The target was the LexA repressor from Pseudomonadota.

Target sequence: MPGRKRGLPISAEGVARLGPVGEGGEALWLDRRLFSPRPDYLLRVQGDSMIEDGILDGDLVGVHRTPEARDGQTVVARVDGELTIKRLQRGADRIRLLPRNPAHAPIEVHPGQDFAIEGVYCGLVRRG

Starting antibody Fv, numbered sequentially along each chain: VH: EVQLVESGGGLIQPGGSLRLSCAASGLILFIRWMSWVRQAPGKGLEWVSVLISLRNTEYAGSVKGRFTISRDNSKNTLYLQMNSLRAEDTAVYYCAREVSYSRMDVWGQGTTVTVSS VL: DIQMTQSPSSLSASVGDRVTITCRASQSEDIPVNWYQQKPGKAPKLLIYASEDLQSGVPSRFSGSGSGTDFTLTISSLQPEDFATYYCQQDDFDGGITFGPGTKVDIK

The predicted pose of the binder on its target:
């Protein structure tokens, strides 16, 4: 469901049941106070585009839902229907989504695309 | 300085249509989440719609199917197309920028829509 | 849909008074609350976001608190320009954005 947030709000004790976006599976109980900013949902990483930033395939990344992102932040964005996690390069007259892996190419964002910044990366949970 | 200026309000009969505009200055709409919020005379605030991207939009149940939010990036202008208008759609309509924590930190001054026979 | 109530619906106060307005949400999932001030004929103005954070340019006499379903807006020393209607607002993400019904603060 586009435009809708996934996951559960975090309780007054800072412990919340959070679920991965798009999987509909089990939620995790996390203390959102361990993250900054506090996450609204989790996203399971598919692929290796962010390995130089220590984000690996299969990681659960916390996402704070917001359109507000500064240059250099790691963001979750939707580009022409496809969800991606990248480093934002935000200049005066252009926007690029930068992978943190030399094997991947930057994404140039054009005004005619169906583009949104859906949130910012808060940190990750790795099972191991 | 960020400014939002609504226009396009007026008096319309039930069943009619209007298109509201929200012209932005000091703010590029291309990547922003933009909302419409309305306020009926003597009543509280009611969220109407949000545009997150060209194809990523949400609507309040009371207007879904009748209202369409859109934007024209070349004119830096947000729109609300209102069809099949009803008396209960009578309100001042505000556009607003939505940012983190779903807060609306910039508002226009509003445009008045009156639906009556 | 999330439902929000505000208490009181209206109040009268004097300049210098401490004013407390409450907002209650129908869900207990600890969703943050934003607070807005609206004067007659004007657009709402954001005061507090994320339940307790002061928006840039807002006087420090405004503060917010609360968690769970119960949230408060406090004006520590009411000023003449604070006579207005105050709205709380939440986004429960599944039910969309909801505003409270408002609390009117009048001069005594």
């Amino acid at each position: 469901m586009p435009g809708r947030k996934r996951g559960l709000p975090i309780s007054a004790e800072g412990v919340a049941r959070l679920g991965p976006v798009g999987e509909g599976g089990e939620a995790l109980w996390l203390d959102r106070r361990l993250f900054s900013p506090r996450p609204d949902y989790l996203l399971r990483v598919q692929g290796d585009s962010m390995i130089e930033d220590g984000i690996l395939d299969g990681d659960l990344v916390g996402v704070h839902r917001t359109p507000e992102a500064r240059d250099g932040q790691t963001v979750v964005a939707r580009v022409d229907g496809e969800l991606t996690i990248k480093r934002l390069q935000r200049g005066a007259d252009r926007i690029r989504l930068l992978p943190r892996n030399p094997a991947h190419a930057p994404i140039e964002v054009h005004p005619g695309q169906d583009f949104a910044i859906e949130g910012v990366y808060c940190g990750l949970v790795r099972r191991g | 300085e960020v400014q939002l200026v609504e226009s396009g309000g007026g008096l319309i009969q039930p069943g009619g249509s209007l298109r509201l505009s929200c012209a932005a200055s000091g703010l590029i709409l291309f990547i922003r989440w933009m909302s419409w919020v309305r306020q009926a005379p003597g009543k509280g605030l009611e969220w109407v719609s949000v545009l997150i991207s060209l194809r990523n939009t949400e609507y309040a149940g009371s207007v879904k199917g009748r209202f369409t939010i859109s934007r024209d990036n070349s004119k830096n202008t947000l729109y609300l197309q209102m069809n099949s208008l009803r008396a209960e759609d009578t309100a001042v309509y505000y556009c607003a920028r939505e940012v983190s924590y779903s807060r609306m930190d910039v508002w226009g001054q509003g445009t008045t829509v009156t639906v009556s026979s | 849909d999330i439902q929000m109530t505000q208490s009181p619906s209206s109040l009268s106060a004097s300049v210098g008074d401490r004013v407390t307005i409450t907002c209650r949400a129908s869900q207990s999932e600890d969703i943050p609350v934003n607070w807005y001030q609206q004067k007659p004929g004007k657009a709402p103005k954001l005061l507090i976001y994320a339940s307790e954070d002061l928006q840039s340019g807002v006087p420090s006499r405004f503060s917010g608190s609360g968690s769970g379903t119960d949230f408060t807006l406090t004006i520590s020393s009411l000023q003449p320009e604070d006579f207005a209607t105050y709205y709380c607002q939440q986004d429960d993400f599944d039910g969309g954005i909801t505003f409270g019904p408002g609390t009117k603060v009048d001069i005594k």

The structures and outcomes here are computational: a model's judgement of each predicted interface, not an assay, decided every verdict.

In the candidate with heavy p.Ile52Thr, p.Ser53Ala and p.Glu58Asp, predicted recognition of the target was far poorer. In CDR-H2, Ile52 had grazed target Phe115 and Ala116, Ser53 had hydrogen-bonded to target Asp114, and Glu58 had rested against target Arg4. The candidate could not be placed reliably on the target. Alanine lacks the hydroxyl for the Asp114 bond, a plausible cost, but any of the three changes could have been responsible. The starting design remained the baseline.

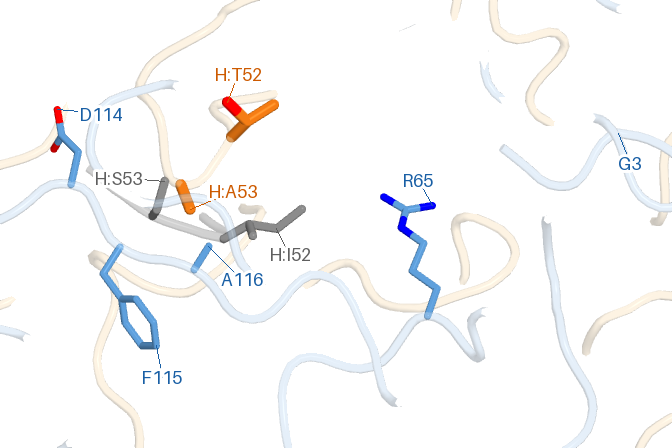
Heavy p.Ser53Ala and p.Ile52Thr with target Arg65, Asp114, Phe115 and Ala116, showing old side chains in gray, new ones in orange and target residues in blue. Each close-up shows one of several predicted models, with close polar atoms joined by dashes; some don't hold up in repeat predictions, and the text doesn't count them.

Mutant heavy p.Glu98Phe had enhanced predicted binding. Both the old and the new side chain at this CDR-H3 position only brushed target Pro67, although heavy Ser100 now packed against target Thr66. The benefit was probably indirect, perhaps because an aromatic ring supported the loop differently from a carboxylate. This candidate became the baseline.

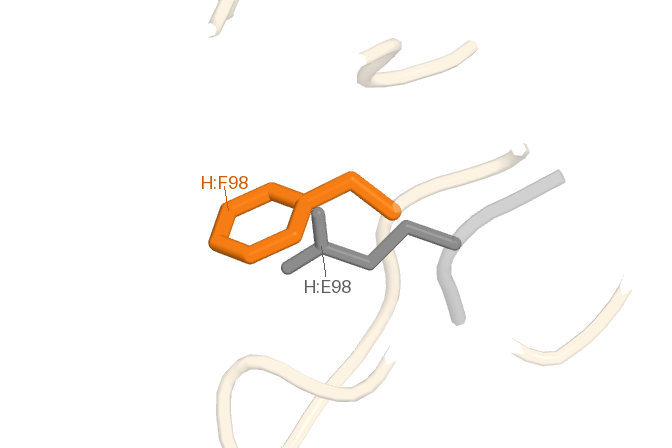
Heavy p.Glu98Phe, with no target residue near enough to be drawn.

Following heavy p.Phe30Trp and light p.Ser51Thr, the antibody was predicted to bind about as strongly as before. Heavy Phe30, in CDR-H1, lay on a largely hydrophobic patch of target Ile95, Val109, Pro111 and Phe115. The larger tryptophan covered the same patch and also reached target His110. Light position 51, in CDR-L2, had no lasting contact in either form. Neither change was kept.

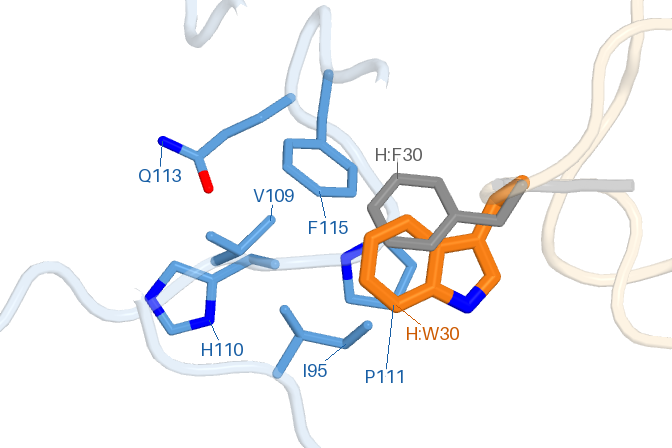
Heavy p.Phe30Trp with target Ile95, Val109, His110, Pro111 and Phe115.

For light p.Glu29Asp, the computed call was that binding stayed flat. The CDR-L1 glutamate had made no consistent contact, whereas the shorter aspartate leaned on target Lys5. That residue lies near the start of the target chain, which may be too mobile to reward such a contact. The baseline stood.

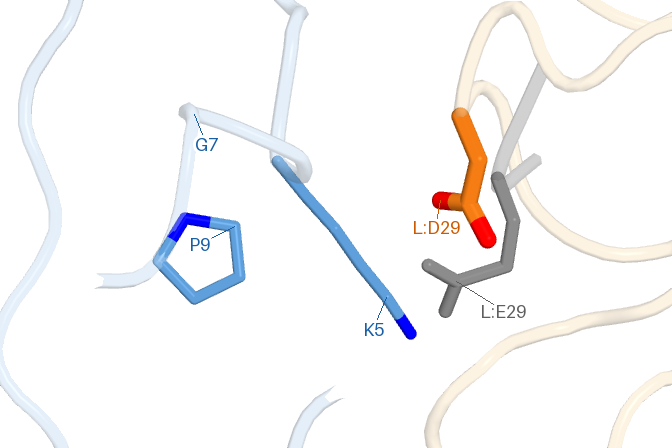
Light p.Glu29Asp with target Lys5, Gly7 and Pro9.

Versus the baseline, the candidate with heavy p.Phe30Trp and light p.Asp91Gly was predicted to be the stronger binder. Trp30 again added target His110 to the patch it covered. Light position 91, in CDR-L3, made no stable contact before or after. Since the tryptophan had brought no gain with a different partner, the glycine may have helped by removing a charge or freeing the loop, but neither change was tested alone. Both were carried forward.

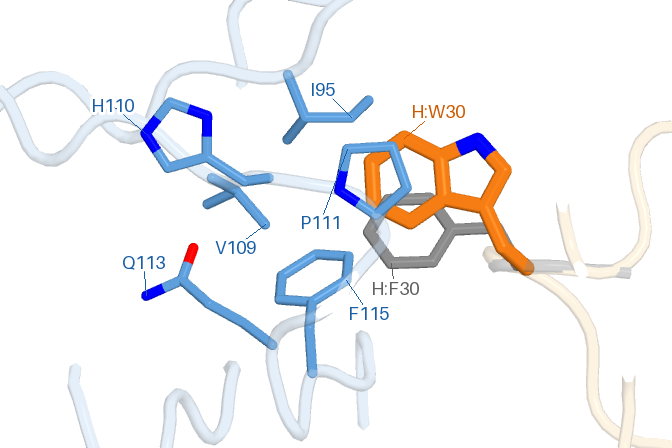
Heavy p.Phe30Trp with target Ile95, Val109, His110, Pro111 and Phe115.

In the candidate with heavy p.Leu54Tyr and light p.Gly95Pro, modelled recognition was poorer. Heavy Tyr54 retained the leucine's backbone hydrogen bond to target Asp114 and added packing along target Gly112, Gln113 and Asp114. Light position 95 stayed clear of the target. These contacts did not explain the loss. Proline may have constrained CDR-L3 unfavorably, or the tyrosine may have been too bulky. Both changes were dropped.

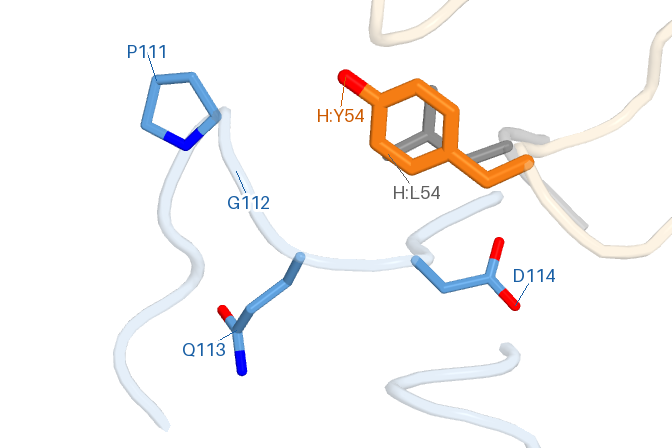
Heavy p.Leu54Tyr with target Pro111, Gly112, Gln113 and Asp114.

The mutant with heavy p.Val99Leu, heavy p.Ser100Leu and light p.Asp94Val had sharply diminished predicted binding. Heavy Val99 had packed against target Pro67 and Glu68, heavy Ser100 against target Thr66, and light Asp94 against target Arg4. No trustworthy pose emerged afterward. Two small polar side chains had become hydrophobic beside a polar, charged surface, which may have been a poor match, though the individual effects could not be separated. The baseline was unchanged.

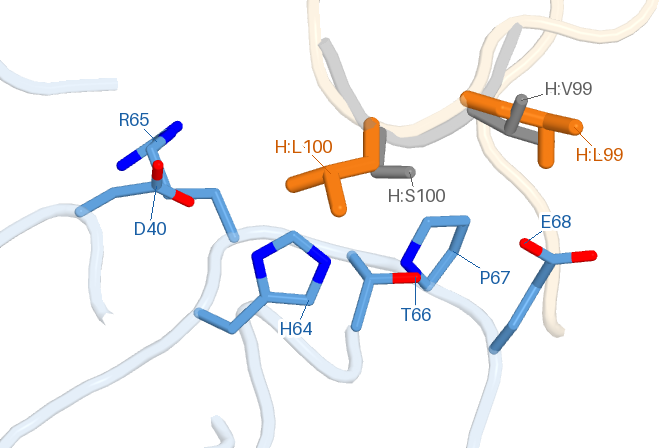
Heavy p.Ser100Leu and p.Val99Leu, laid onto the earlier design's pose, with target His64, Arg65, Thr66, Pro67 and Glu68.

Following heavy p.Phe98Glu, a return to the original residue, the antibody was predicted to bind more weakly. Where phenylalanine had only skimmed target Pro67, glutamate formed a salt bridge with target Arg65. However, the pose shifted. Heavy Ile31 left target Ile95, heavy Arg32 lost its salt bridge to target Glu68, and heavy Ser100 traded packing on target Thr66 for a hydrogen bond. The new ion pair apparently did not repay the rearrangement, and Phe98 stayed.

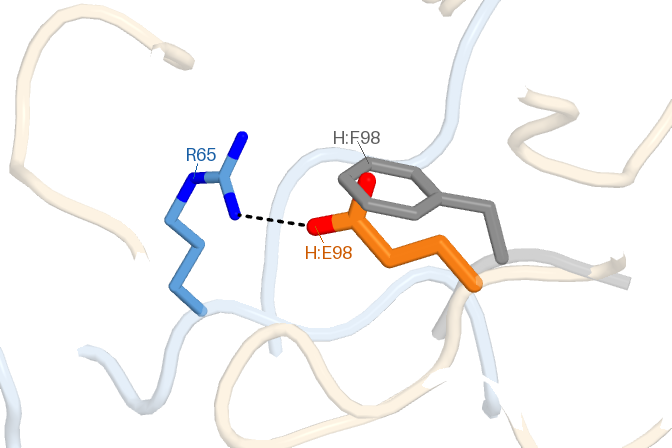
Heavy p.Phe98Glu with target Arg65.

For heavy p.Ile52Asn, the computed call was that binding fell steeply. Isoleucine had made only glancing contact with target Phe115 and Ala116, yet with asparagine the model found no reliable placement. Threonine here had also been part of a candidate that could not be placed. Both results suggested that a hydrophobic side chain at this position supports CDR-H2 against the target strand. Ile52 was retained.

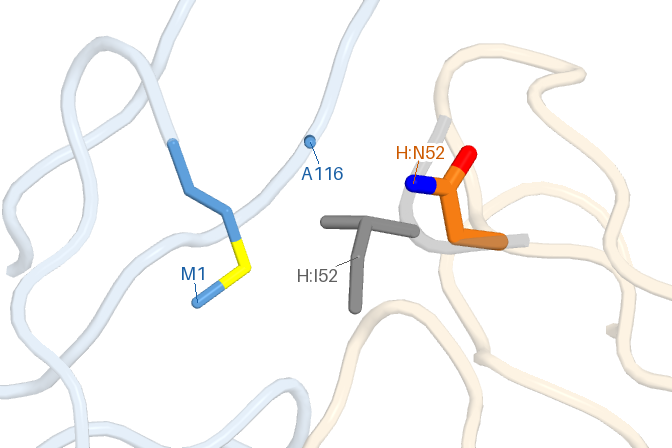
Heavy p.Ile52Asn with target Met1 and Ala116.

Versus the baseline, the candidate with heavy p.Val99Tyr and p.Tyr101Lys was predicted to be a much weaker binder. Val99 had sat against target Pro67 and Glu68, and Tyr101 against target His64, but the candidate had no convincing pose. A large ring at 99 may have crowded the target loop, while lysine at 101 gave up aromatic packing and could have brought positive charge near target Arg65. Neither change was kept.

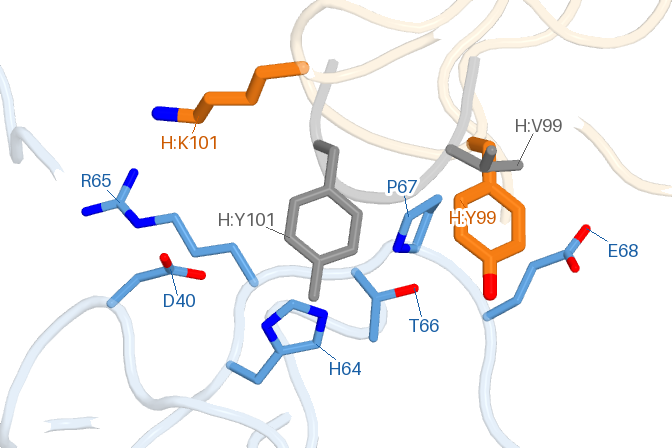
Heavy p.Val99Tyr and p.Tyr101Lys with target His64, Arg65, Pro67 and Glu68.

In the heavy p.Asn56Glu candidate, predicted recognition was far poorer. The CDR-H2 asparagine had lightly touched target Asp114 and Glu118. Glutamate made a salt bridge with target Arg78 but also placed its negative charge close to target Glu118. Repulsion, together with the cost of shedding water from a charged group, probably outweighed the attraction. Asn56 stayed.

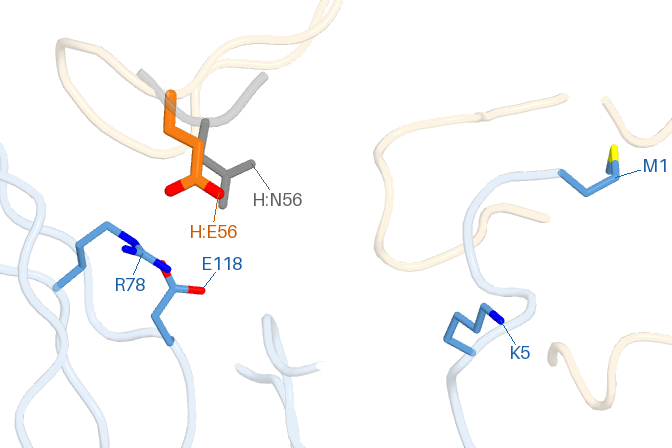
Heavy p.Asn56Glu with target Lys5, Arg78 and Glu118.

In the mutant with heavy p.Val99Thr, heavy p.Ser100Thr and light p.Phe93Tyr, computed binding was preserved. Heavy Thr99 replaced packing with a hydrogen bond to target Glu68, and heavy Thr100 added a hydrogen bond to its packing on target Thr66. Light Tyr93 still lay against target Arg65 but no longer against target Met1, and heavy Ile31 lost touch with target Ile95. These conservative changes seemed to suit the polar surface without improving the overall fit, and none was adopted.

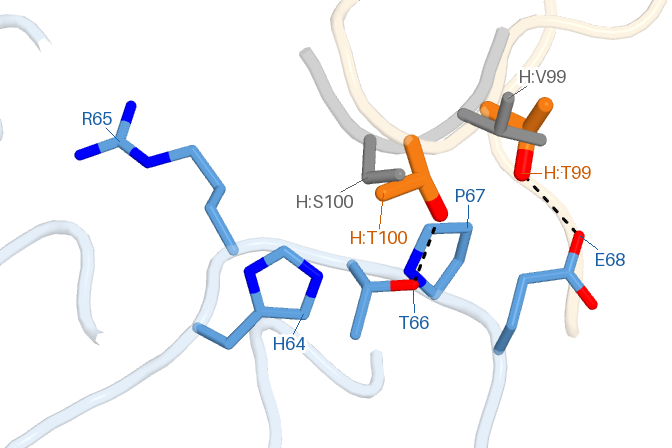
Heavy p.Ser100Thr and p.Val99Thr with target Arg65, Thr66, Pro67 and Glu68.

Following heavy p.Ile28Tyr, the antibody was expected to bind about as strongly as before. The CDR-H1 isoleucine had no persistent contact, whereas tyrosine reached target Asp93 with a hydrogen bond. Meanwhile, heavy Trp30 lost its packing on target Phe115, and heavy Ile31 its packing on target Ile95. A polar gain at the rim may have been offset by looser hydrophobic contact, and the baseline held.

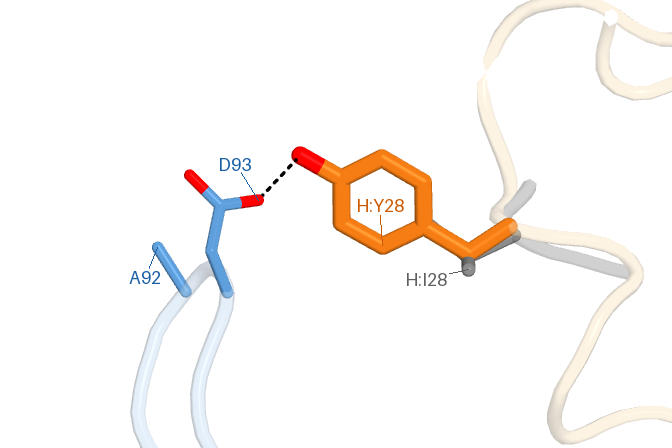
Heavy p.Ile28Tyr with target Ala92 and Asp93.

For heavy p.Glu58Tyr, the computed call was that binding rose. The CDR-H2 glutamate had formed a salt bridge with target Lys5, while tyrosine merely grazed target Pro2, and heavy Ile31 lost its contact with target Ile95. The contacts did not account for the gain, though they suggested that the bridge to Lys5 was dispensable. This candidate became the baseline.

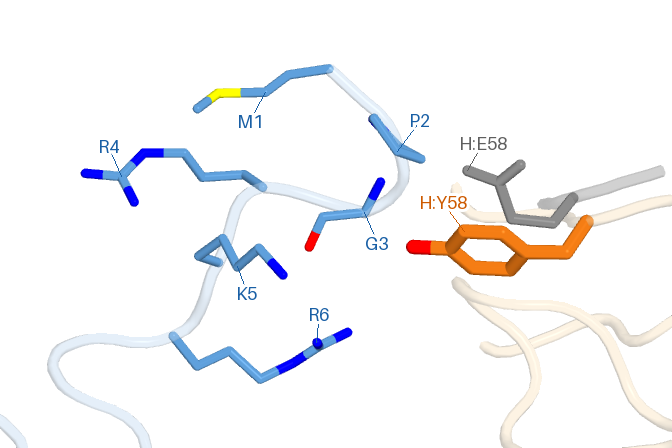
Heavy p.Glu58Tyr with target Pro2, Arg4 and Lys5.

Versus the baseline, the candidate with heavy p.Ile31Leu, p.Arg55Ser and p.Val99Leu was predicted to be the stronger binder. Leu31 packed on both target Ile95 and Phe115, where isoleucine had reached only Phe115. Ser55 kept the backbone hydrogen bond to target Asp114 and replaced the arginine's salt bridge and packing with a side-chain hydrogen bond. Leu99 touched target Pro67 and Glu68 more lightly than valine had.

Elsewhere, heavy Trp30 gained packing on target Gly112 and a hydrogen bond to the backbone of target Gln113. Heavy Ile52 settled against target Glu118, and heavy Arg32 was no longer near the like-charged target Arg90. Closer seating of CDR-H1 and CDR-H2 was a plausible cause, although no single change could be credited. All three were carried forward, so leucine at 99, part of an earlier steep loss, was acceptable in this setting.

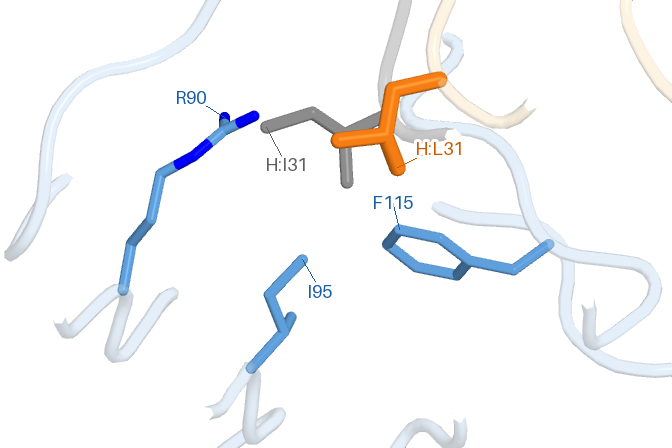
Heavy p.Ile31Leu with target Arg90, Ile95 and Phe115.

In the candidate with heavy p.Leu54Ile and p.Phe98Glu, predicted recognition was intact. Ile54 matched the leucine's backbone hydrogen bond and packing with target Asp114. Glu98 again formed a salt bridge with target Arg65, and heavy Ser102 hydrogen-bonded to the same arginine. In exchange, light Asp92 and Asp94 lost their salt bridges to it, and light Phe93 lost its packing. Arg65 seemed simply to have switched partners, so the effect of glutamate at 98 probably depended on context. The baseline was kept.

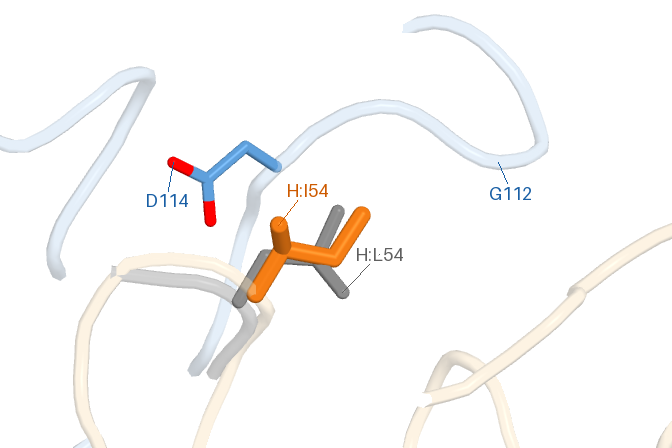
Heavy p.Leu54Ile with target Gly112 and Asp114.

Mutant heavy p.Asn56Lys had greatly diminished predicted binding. In this baseline, asparagine hydrogen-bonded to target Glu118. Lysine formed a salt bridge with that residue but came close to the positive charge of target Arg78. The pose shifted, and heavy Trp30 lost its contacts with target Gly112 and Gln113. This mirrored the glutamate result: between opposite target charges, either charged side chain apparently met repulsion along with attraction. Asn56 was retained.

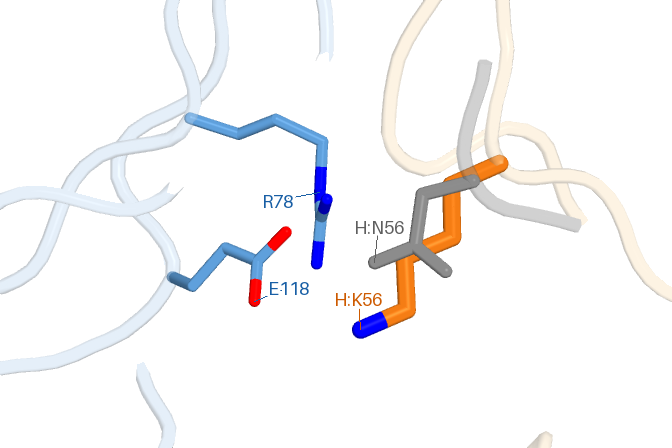
Heavy p.Asn56Lys with target Arg78 and Glu118.

The best design carried heavy p.Phe30Trp, p.Ile31Leu, p.Arg55Ser, p.Glu58Tyr, p.Glu98Phe and p.Val99Leu, plus light p.Asp91Gly. It had a confidently modelled interface and was predicted to bind far better than the starting antibody.

Final sequence: VH: EVQLVESGGGLIQPGGSLRLSCAASGLILWLRWMSWVRQAPGKGLEWVSVLISLSNTYYAGSVKGRFTISRDNSKNTLYLQMNSLRAEDTAVYYCARFLSYSRMDVWGQGTTVTVSS VL: DIQMTQSPSSLSASVGDRVTITCRASQSEDIPVNWYQQKPGKAPKLLIYASEDLQSGVPSRFSGSGSGTDFTLTISSLQPEDFATYYCQQGDFDGGITFGPGTKVDIK

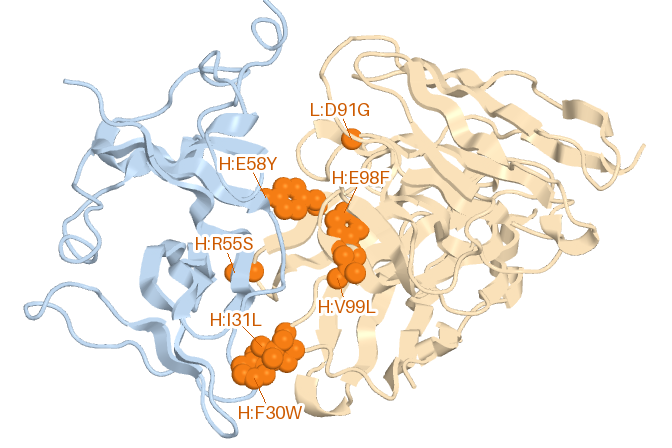
The whole final complex, with the target in pale blue, the antibody in pale orange and side chains that differ from the start as orange spheres.

Overall, the predictions favored hydrophobic cover for target Ile95, Val109, Pro111 and Phe115, supplied by a large aromatic residue at heavy 30 and leucine at heavy 31. Heavy Trp33, never varied, spanned target Arg65 to Pro67 and Glu118 and hydrogen-bonded to the backbone of target Ile117. In CDR-H2, the favored arrangement had hydrophobic Ile52, serines at 53 and 55 bonding to target Asp114, an aliphatic residue at 54, and neutral, polar Asn56 facing target Arg78 and Glu118.

Around target His64 to Glu68, the favored heavy chain had a modestly sized residue at 99, a small polar one at 100 and tyrosine at 101, while light Asp92, Phe93 and Asp94 engaged target Arg65. Aromatic residues at heavy 58 and 98 improved on glutamate despite little direct contact, although the preference at 98 appeared to depend on context.

The predictions argued most clearly against either charge at heavy 56 and a polar replacement for heavy Ile52. Bulk at heavy 54, 99 or 100, lysine at heavy 101, valine at light 94 and proline at light 95 were also suspect, but were tried only in combinations. Above all, the predictions favored well-seated heavy-chain loops over added salt bridges that disturbed the pose or brought like charges together.